Q: The target is a GST N-terminal domain-containing protein from Myxococcota.

Target sequence: MIIYGASWCGPCHQAAAYLKQRGVPFIEKDIEQDGGAAREMQAKLATAGMRGGSIPVLDVRGKVLVGFDERAVDRALGQAL

Starting antibody Fv, with heavy (HC) and light (LC) chains each numbered sequentially: VH: EVKLDETGGGLVQPGRPMKLSCVASGFDFELKRMNWVRQSPEKGLEWVAQILYEFLGYETYYSDSVKGRFTISRDDSKSSVYLQMNNLRAEDMGIYYCTSSVKGRSYWGQGTLVTVSA VL: DVVMTQTPLSLPVSLGDQASISCRSSQSLLIGSYTTLLHWYLQKPGQSPKLLIYKVDERASGVPDRFSGSGSGTDFTLKISRVEAEDLGVYFCSQTSFRPLTFGGGTKLEIK

The predicted pose of the binder on its target:
Amino acid sequence: MIIYGASWCGPCHQAAAYLKQRGVPFIEKDIEQDGGAAREMQAKLATAGMRGGSIPVLDVRGKVLVGFDERAVDRALGQAL
Amino acid sequence: EVKLDETGGGLVQPGRPMKLSCVASGFDFELKRMNWVRQSPEKGLEWVAQILYEFLGYETYYSDSVKGRFTISRDDSKSSVYLQMNNLRAEDMGIYYCTSSVKGRSYWGQGTLVTVSA
Amino acid sequence: DVVMTQTPLSLPVSLGDQASISCRSSQSLLIGSYTTLLHWYLQKPGQSPKLLIYKVDERASGVPDRFSGSGSGTDFTLKISRVEAEDLGVYFCSQTSFRPLTFGGGTKLEIK
């Protein structure tokens, strides 16, 4: 699981806290510090037919989500959570 | 080497306009939020404006003291950020810095002096 | 707006002394349940501010370990364990948790 975000992004930190609370392993990638992370994020958005326009961008087991929504994350984890 | 060069400051009469420029080099400017911060003896360091980058829609933000008078803009092809200042007032006097900060690093120019005098 | 209040305004020291600078915010800087974007800068005469500490307690690249930050909520402290001549100047705290971004009024670290 990957969270693409930036250090100033409140919803990015909320997403990380939520996954940590759920015990779900994840990696945070800062798109402002790491140009490779920014390109990786954009490639995933393009493959998913999405444009982005906000952070966080979440990769949840291959499902790409724009923004943090707990219900969307739970659905993407599959009900087998 | 990271470098930010502010230009365009000088002496201006109250009510008149002035445009500041900042040219960046040595970092991936197109992936950074950019800010203008000013410094005066009376008010210290004061944030003025911020512009986000293309992925985030180039959104802009202003302090209440400058809203409606100042416009921040950027040109990524020139690695430049601008501050258009209209209807300048005495309280706008100070040294203007362009800045950007990311985790563990801070980029500030040398500053450009704006003097507002009747 | 979040008001940042620094004390003292002036801190005279002898070289080798320990120094402590306080920064207080008018409201909690905690974003969500765990993120606090409180930073410390040093401005030497004729220079722009330079980042020392970010996110309360993380040293910026190249900053000596005699600088440390601490605090939470509304109360934050910068400590210098052994002041050197290169440490003299004006120290500012800054918050970026909320817009507008705001700065403390500064603390001048100077020789007695």
């Amino acid at each position: 699981m990957i969270i693409y975000g930036a250090s100033w992004c409140g919803p990015c930190h909320q997403a990380a806290a939520y996954l940590k609370q759920r015990g779900v392993p994840f990696i945070e990638k800062d798109i402002e510090q790491d140009g490779g992370a920014a390109r990786e994020m954009q490639a995933k958005l393009a493959t998913a037919g999405m444009r982005g326009g906000s952070i966080p961008v979440l990769d949840v087991r291959g499902k790409v989500l724009v923004g943090f929504d707990e219900r969307a994350v739970d659905r993407a984890l599959g009900q087998a959570l | 080497e990271v470098k930010l060069d502010e230009t365009g400051g000088g002496l201006v009469q109250p009510g008149r306009p002035m445009k500041l420029s900042c040219v960046a080099s040595g970092f991936d400017f197109e992936l950074k939020r950019m800010n203008w911060v000013r410094q005066s003896p009376e008010k210290g360091l004061e944030w003025v404006a911020q512009i986000l980058y293309e992925f985030l829609g180039y959104e802009t933000y202003y302090s209440d003291s400058v809203k409606g008078r100042f416009t921040i803009s950027r040109d990524d092809s020139k690695s430049s950020v601008y501050l258009q200042m209209n209807n300048l007032r005495a309280e706008d006097m100070g040294i203007y810095y362009c800045t950007s900060s990311v985790k563990g690093r801070s980029y500030w120019g040398q500053g450009t002096l704006v003097t507002v005098s009747a | 707006d979040v008001v940042m209040t620094q004390t003292p305004l002036s801190l005279p020291v002898s070289l080798g002394d320990q120094a402590s600078i306080s920064c207080r915010s008018s409201q909690s800087l905690l974003i969500g349940s765990y993120t606090t974007l409180l930073h410390w800068y040093l401005q030497k005469p004729g220079q722009s501010p330079k980042l020392l500490i970010y996110k309360v307690d993380e040293r910026a690249s190249g900053v000596p370990d005699r600088f440390s930050g601490s605090g939470s909520g509304t109360d934050f402290t910068l400590k210098i364990s052994r002041v050197e001549a290169e440490d003299l100047g004006v120290y500012f705290c800054s918050q970026t948790s909320f817009r507008p971004l705001t700065f403390g009024g500064g603390t001048k670290l100077e020789i007695k």

All structures and outcomes here are computed, and none has been measured.

The first change is HC F55I, where the phenylalanine rests against target M41, L45 and G52. Is this mutant predicted to outperform the starting design, our template?

A: No, they perform alike, so the template stays. I55 touches target Q42 instead, which suggests this spot can do without a ring.

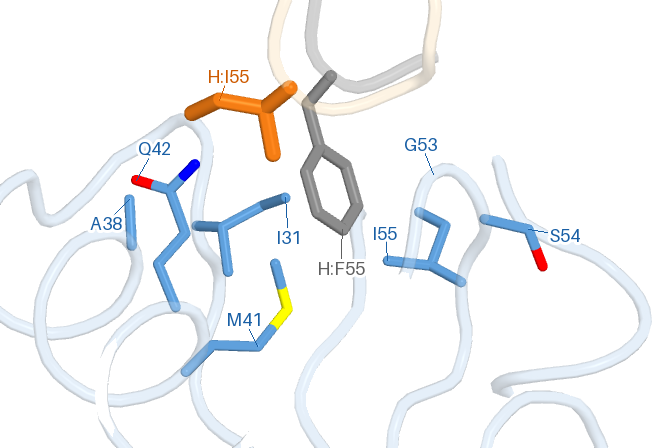
HC F55I near target M41 and Q42, with the old side chain gray, the new one orange and the target blue. Only one of the repeated predictions is pictured each time, with dashes for its possible hydrogen bonds; the text counts only contacts that most of the models share.

Q: HC Y53 hydrogen-bonds to target E32 and lies against it, while HC K103 grazes target S7 and Q33. Does HC Y53F/K103N raise predicted binding?

A: It doesn't; binding is flat. F53 gives up the hydrogen bond and leans on target I31, while HC R33 gains a backbone hydrogen bond to target E32, perhaps compensating. N103 still only brushes Q33.

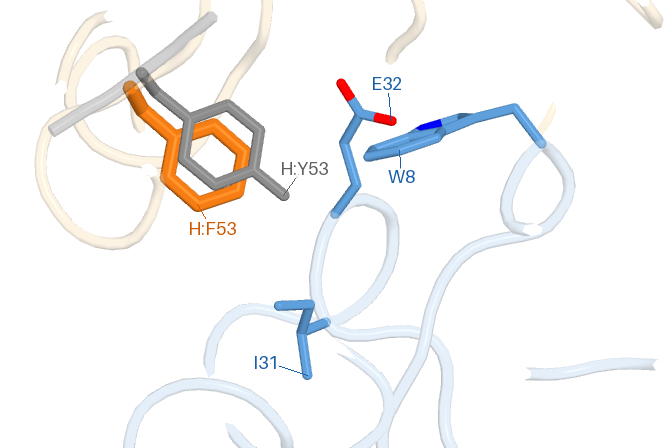
HC Y53F beside target W8, I31 and E32.

Q: LC Y34 touches target H13 and A17 and hydrogen-bonds to the H13 backbone. LC L37 sits against target W8. Does LC Y34E/L37M weaken or strengthen the modelled grip?

A: Neither, it is essentially unchanged. M37 keeps the W8 contact, and E34 forms a salt bridge with target K20, plausibly replacing what the tyrosine supplied.

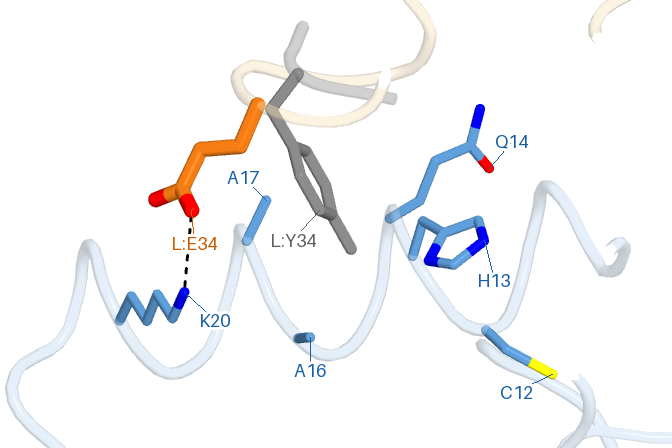
LC Y34E with target H13, A17 and K20.

Q: HC R33 also lies against target W8. Does HC R33W/LC Y34H, which again replaces the tyrosine at target H13, compromise predicted binding?

A: Yes, it does, and no reliable pose emerges. A rigid tryptophan may fit poorly where the flexible, charged arginine was, but either change could be responsible.

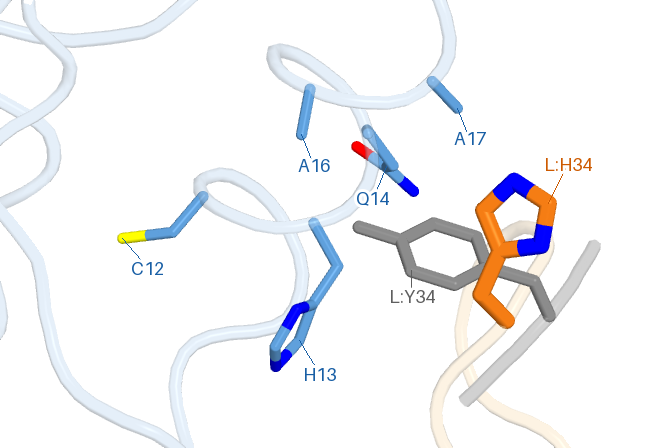
LC Y34H overlaid on the template's pose, near target H13 and A17.

Q: LC T35 contacts target H13. What is the net predicted effect of LC T35G?

A: No net effect. G35 makes no lasting contact, and the pose shifts. LC Y34 leaves target A17 for G5, A6 and S7, while HC K32 and Y53 lose contacts with target E32. The gains and losses may cancel.

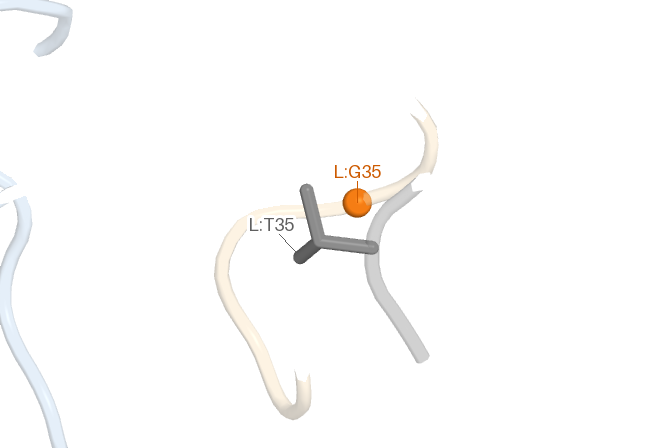
LC T35G with the old binder overlaid on the new pose and no target residue near enough to draw.

Q: Next is HC Y53M/K103N/LC L101P. Y53 bonds to target E32, K103 skims target S7 and Q33, and L101 has no stable contact. Is it expected to outperform the template?

A: No, it underperforms, with an uncertain pose. K103N was tolerated alongside Y53F, so suspicion falls on losing the ring at HC 53 or on proline constraining the LC loop.

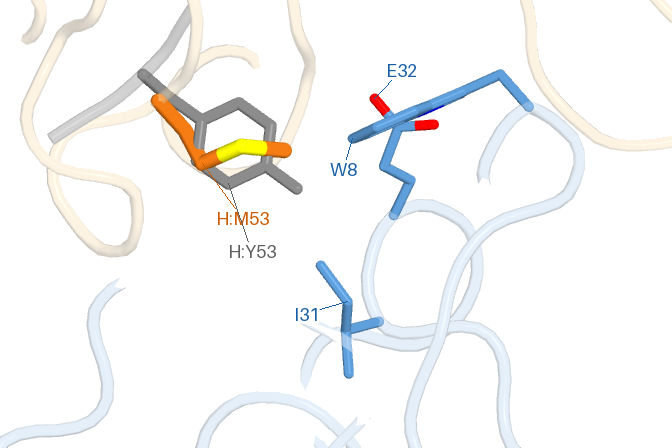
HC Y53M near target W8, I31 and E32.

Q: HC K32 touches target E32 and hydrogen-bonds to its backbone, and HC R33 meets target W8. Does HC K32N/R33K raise predicted binding?

A: It doesn't; it lowers it, and the placement is unreliable. Asparagine lacks lysine's reach and charge, and lysine lacks arginine's flat guanidinium group, which suits a tryptophan ring. Either loss could matter.

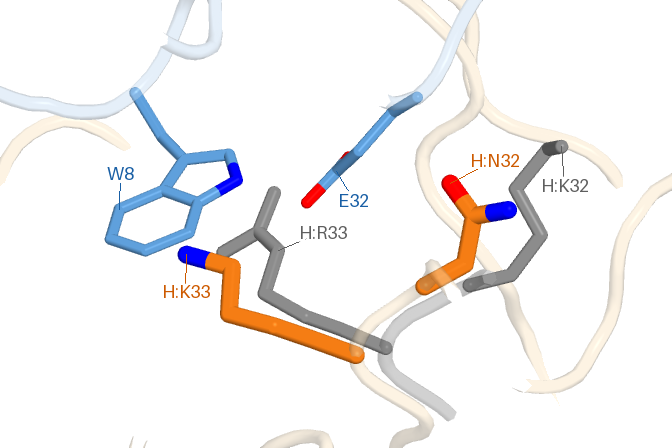
HC K32N/R33K overlaid on the template's pose, with target W8 and E32.

Q: HC L56 nestles against target W8 and S54. Does HC L56K weaken or strengthen the modelled grip?

A: It weakens it greatly, leaving no dependable pose. The likely cause is a charge placed where leucine offered a nonpolar surface to W8.

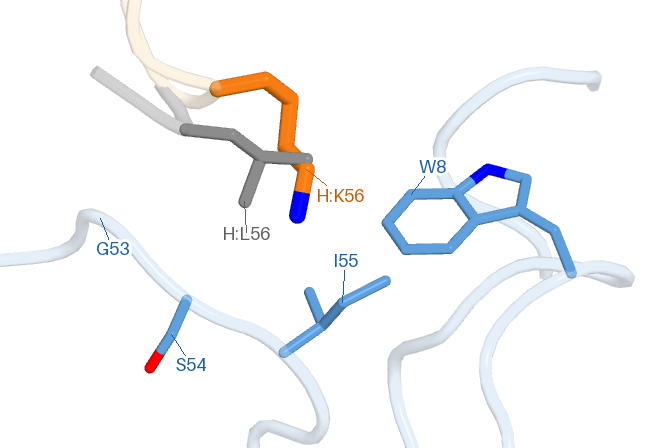
HC L56K among target W8, G53, S54 and I55.

Q: HC G104 has no consistent contact with the target. Does HC G104Y compromise predicted binding?

A: No, it's an improvement, and it becomes the template. Y104 lies against target Q33 and forms a backbone hydrogen bond with it. The pose shifts: HC D28 gains a salt bridge to target R39, HC R33 reaches target E32, and LC S33 hydrogen-bonds to target E28. LC Y34 lets go of target A17, and LC T35 of target H13. The ring probably fills unused space and favors this new seating.

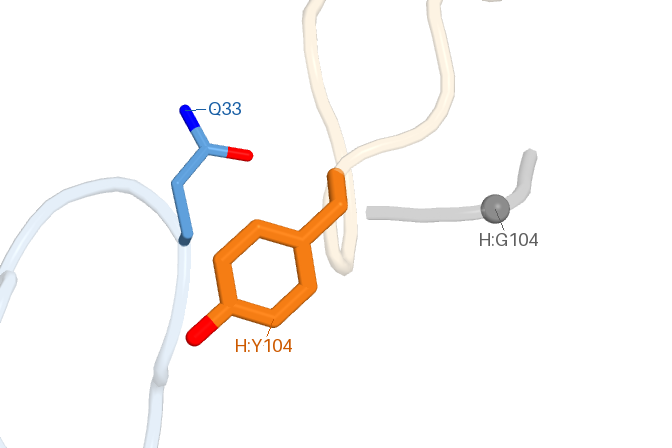
HC G104Y beside target Q33, with the old binder overlaid on the new pose.

Q: Besides HC D28 pairing with target R39, LC I31 now touches target H13. LC Y34 spans target G5, A6, S7, H13, E28 and D30, bonding to the A6 backbone. What is the net predicted effect of HC D28F/LC I31V/Y34W?

A: A net loss. V31 keeps its contact, and W34 covers much the same patch, hydrogen-bonding to H13 and E28. F28, however, makes no lasting contact, so the lost salt bridge may be the cost.

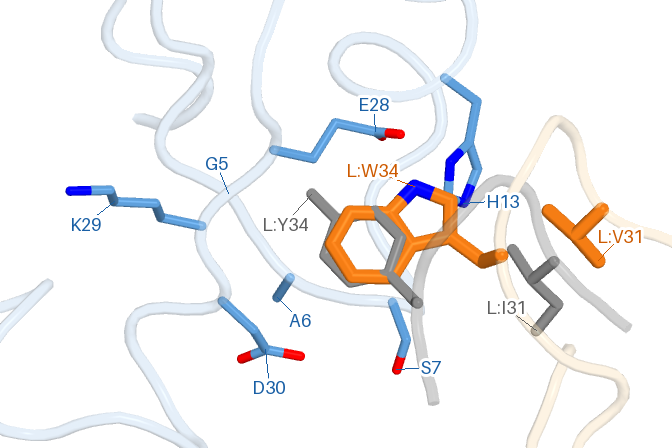
LC I31V/Y34W with target A6, S7, H13, E28 and D30.

Q: HC L31 only brushes target A38, R39 and Q42. Is HC L31V expected to outperform the template?

A: No, it underperforms, and its pose is uncertain. Such light contacts don't explain that. Valine, branched close to the backbone, may disturb the loop carrying HC K32 and R33.

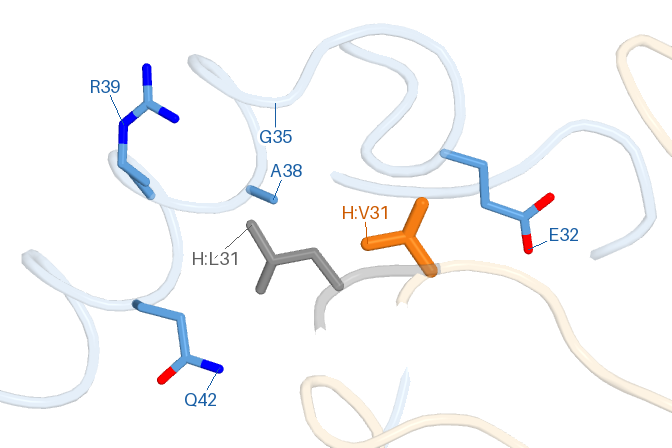
HC L31V near target A38, R39 and Q42.

Q: LC S97 makes a backbone hydrogen bond with target S7. Does HC D28M/LC S97G, which also replaces the partner of target R39, raise predicted binding?

A: It doesn't; it lowers it. M28 finds no stable partner, and G97 loses the hydrogen bond, merely grazing target W8. Both mutants lacking D28 fare worse, though neither isolates it.

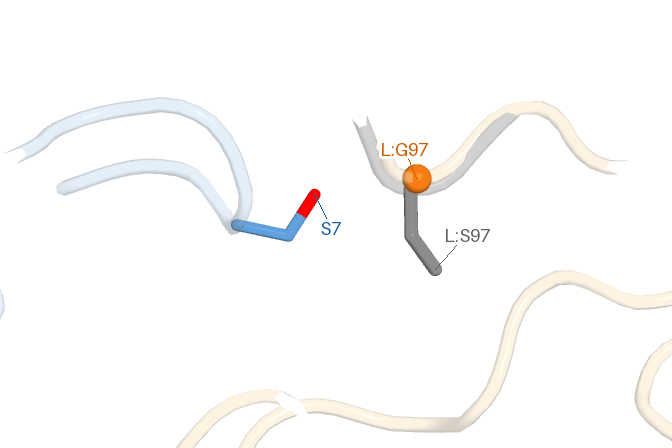
LC S97G beside target S7.

Q: HC K103 skims target Q33, LC G32 skims target E28, and LC T96 has no regular contact. Does HC K103N/LC G32Y/T96G weaken or strengthen the modelled grip?

A: It strengthens it, and all three changes enter the template. N103, Y32 and G96 only brush target Q33, K20 and S7 respectively, and LC Y34 and S97 lose hydrogen bonds. The contacts don't account for the gain.

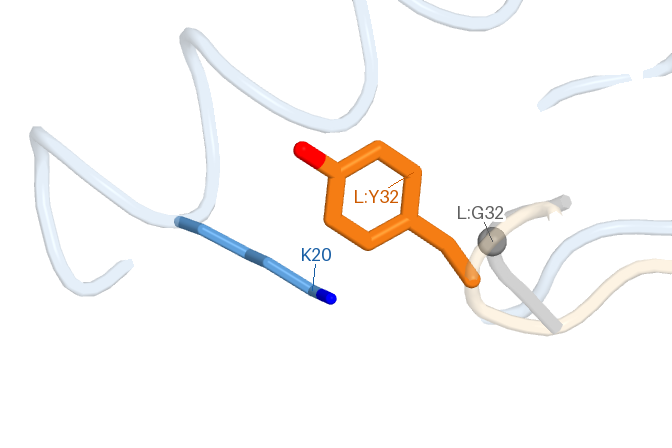
LC G32Y near target K20.

Q: HC L31 grazes target A38, R39 and Q42, HC F55 rests on target M41, L45 and G52, and LC R99 touches target W8. Does HC L31E/F55L/LC R99M compromise predicted binding?

A: No, it's an improvement and the new template. E31 has no lasting contact, and L55 sits against M41 and Q42. M99 touches W8 and bonds to it backbone to backbone, while HC L52 and LC L37 also close in on W8. A more nonpolar surround for that tryptophan may outweigh HC R33 losing its salt bridge to target E32, but no single change can be credited.

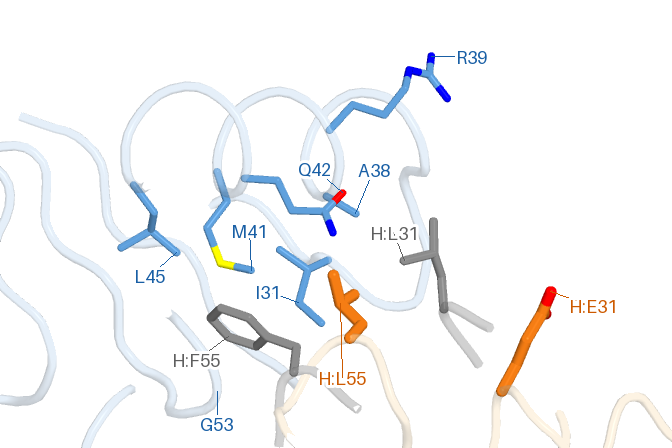
HC L31E/F55L with target A38, R39, M41, Q42 and L45.

Q: HC Y53 still bonds to target E32. LC Y34 touches target A6, S7, H13 and D30 and again bonds to the A6 backbone. What is the net predicted effect of HC Y53N/LC Y34L?

A: A net loss. N53 falls out of contact, while L34 stays on the patch but loses H13 and the hydrogen bond. Smaller side chains probably cover these surfaces less well than the rings.

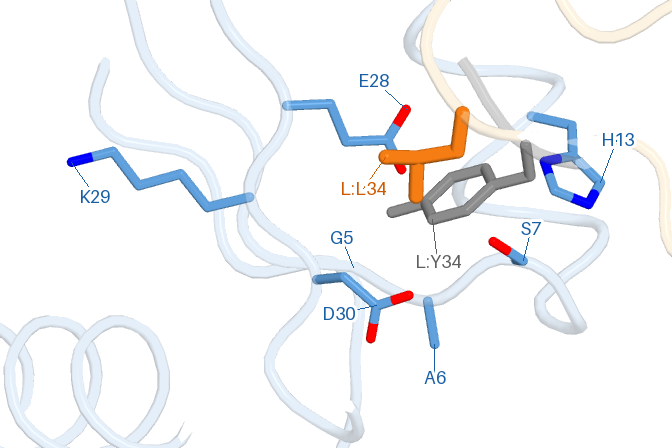
LC Y34L with target A6, S7, H13, E28 and D30.

Q: HC R33 lies on target W8, LC Y34 on the patch around target A6, and LC F98 on target G10 and H13. Is HC R33V/LC Y34N/F98Y expected to outperform the template?

A: No, it underperforms by a wide margin, with no trustworthy pose. Shortening two interface side chains at once is a plausible cause, though the added hydroxyl at LC 98 could contribute.

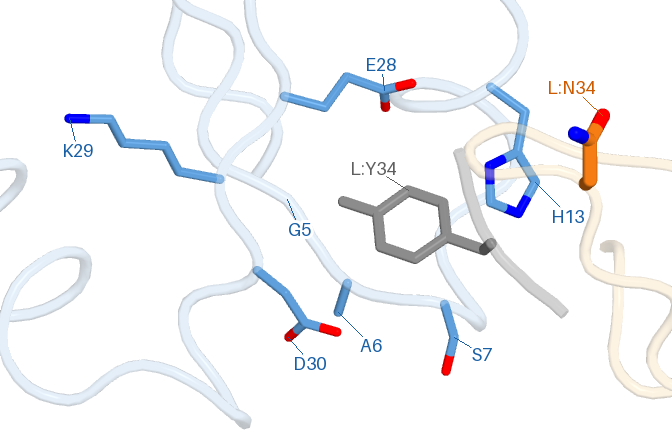
LC Y34N overlaid on the template's pose, near target A6, S7, H13 and D30.

Q: HC Y53 touches and hydrogen-bonds to target E32, and HC G57 just reaches target G53. Does HC Y53F/G57N raise predicted binding?

A: It does, and both changes are kept. F53 lies against target I31 and E32, N57 settles on target G53, and HC K32 and R33 gain hydrogen bonds to E32 involving backbone atoms. A few LC contacts drop away. Y53F was in a neutral mutant earlier, so N57 may supply the gain, but the template has changed since then.

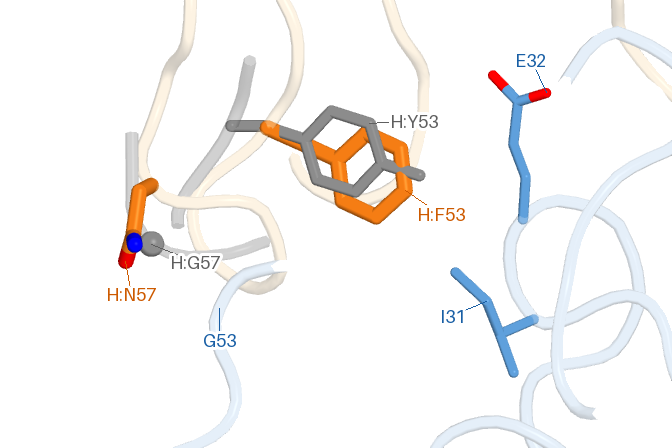
HC Y53F/G57N with target I31, E32 and G53.

Q: Which design comes out best overall?

A: This last one, predicted to bind far better than the start, with a confidently modelled interface. It carries HC L31E/Y53F/F55L/G57N/K103N/G104Y and LC G32Y/T96G/R99M.

Final sequences: VH: EVKLDETGGGLVQPGRPMKLSCVASGFDFEEKRMNWVRQSPEKGLEWVAQILFELLNYETYYSDSVKGRFTISRDDSKSSVYLQMNNLRAEDMGIYYCTSSVNYRSYWGQGTLVTVSA VL: DVVMTQTPLSLPVSLGDQASISCRSSQSLLIYSYTTLLHWYLQKPGQSPKLLIYKVDERASGVPDRFSGSGSGTDFTLKISRVEAEDLGVYFCSQGSFMPLTFGGGTKLEIK

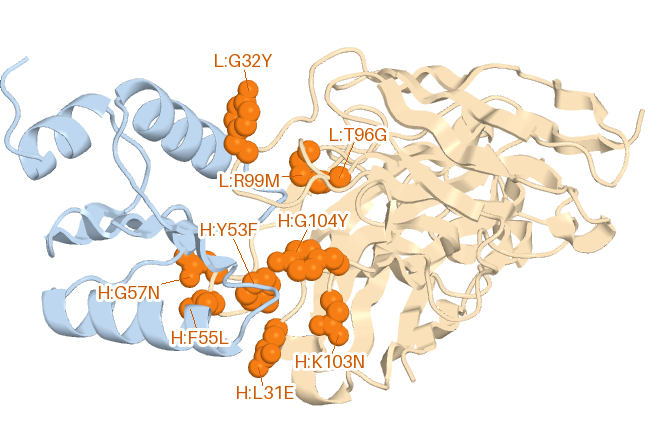
The final complex, with the target pale blue, the binder pale orange and the changed side chains as orange spheres.

Q: What does this target want from a binder?

A: The predictions favor covering target W8 with nonpolar side chains at HC 52 and 56 and arginine at HC 33. They favor HC K32 and R33 engaging target E32, with an aromatic ring at HC 53 whose hydroxyl seems dispensable. Tyrosine at HC 104, against target D30 and Q33, is the one gain traced to a single change. HC 55 accepts several hydrophobic residues near target M41 and Q42. LC I31, Y34 and F98 gather around target H13, and no mutant replacing Y34 comes out ahead.

The clearest things to avoid are lysine at HC 56 and valine at HC 31. On evidence from combined changes only, the predictions also disfavor replacing HC R33, losing the ring at HC 53, or removing HC D28, although its salt bridge is absent from the final model.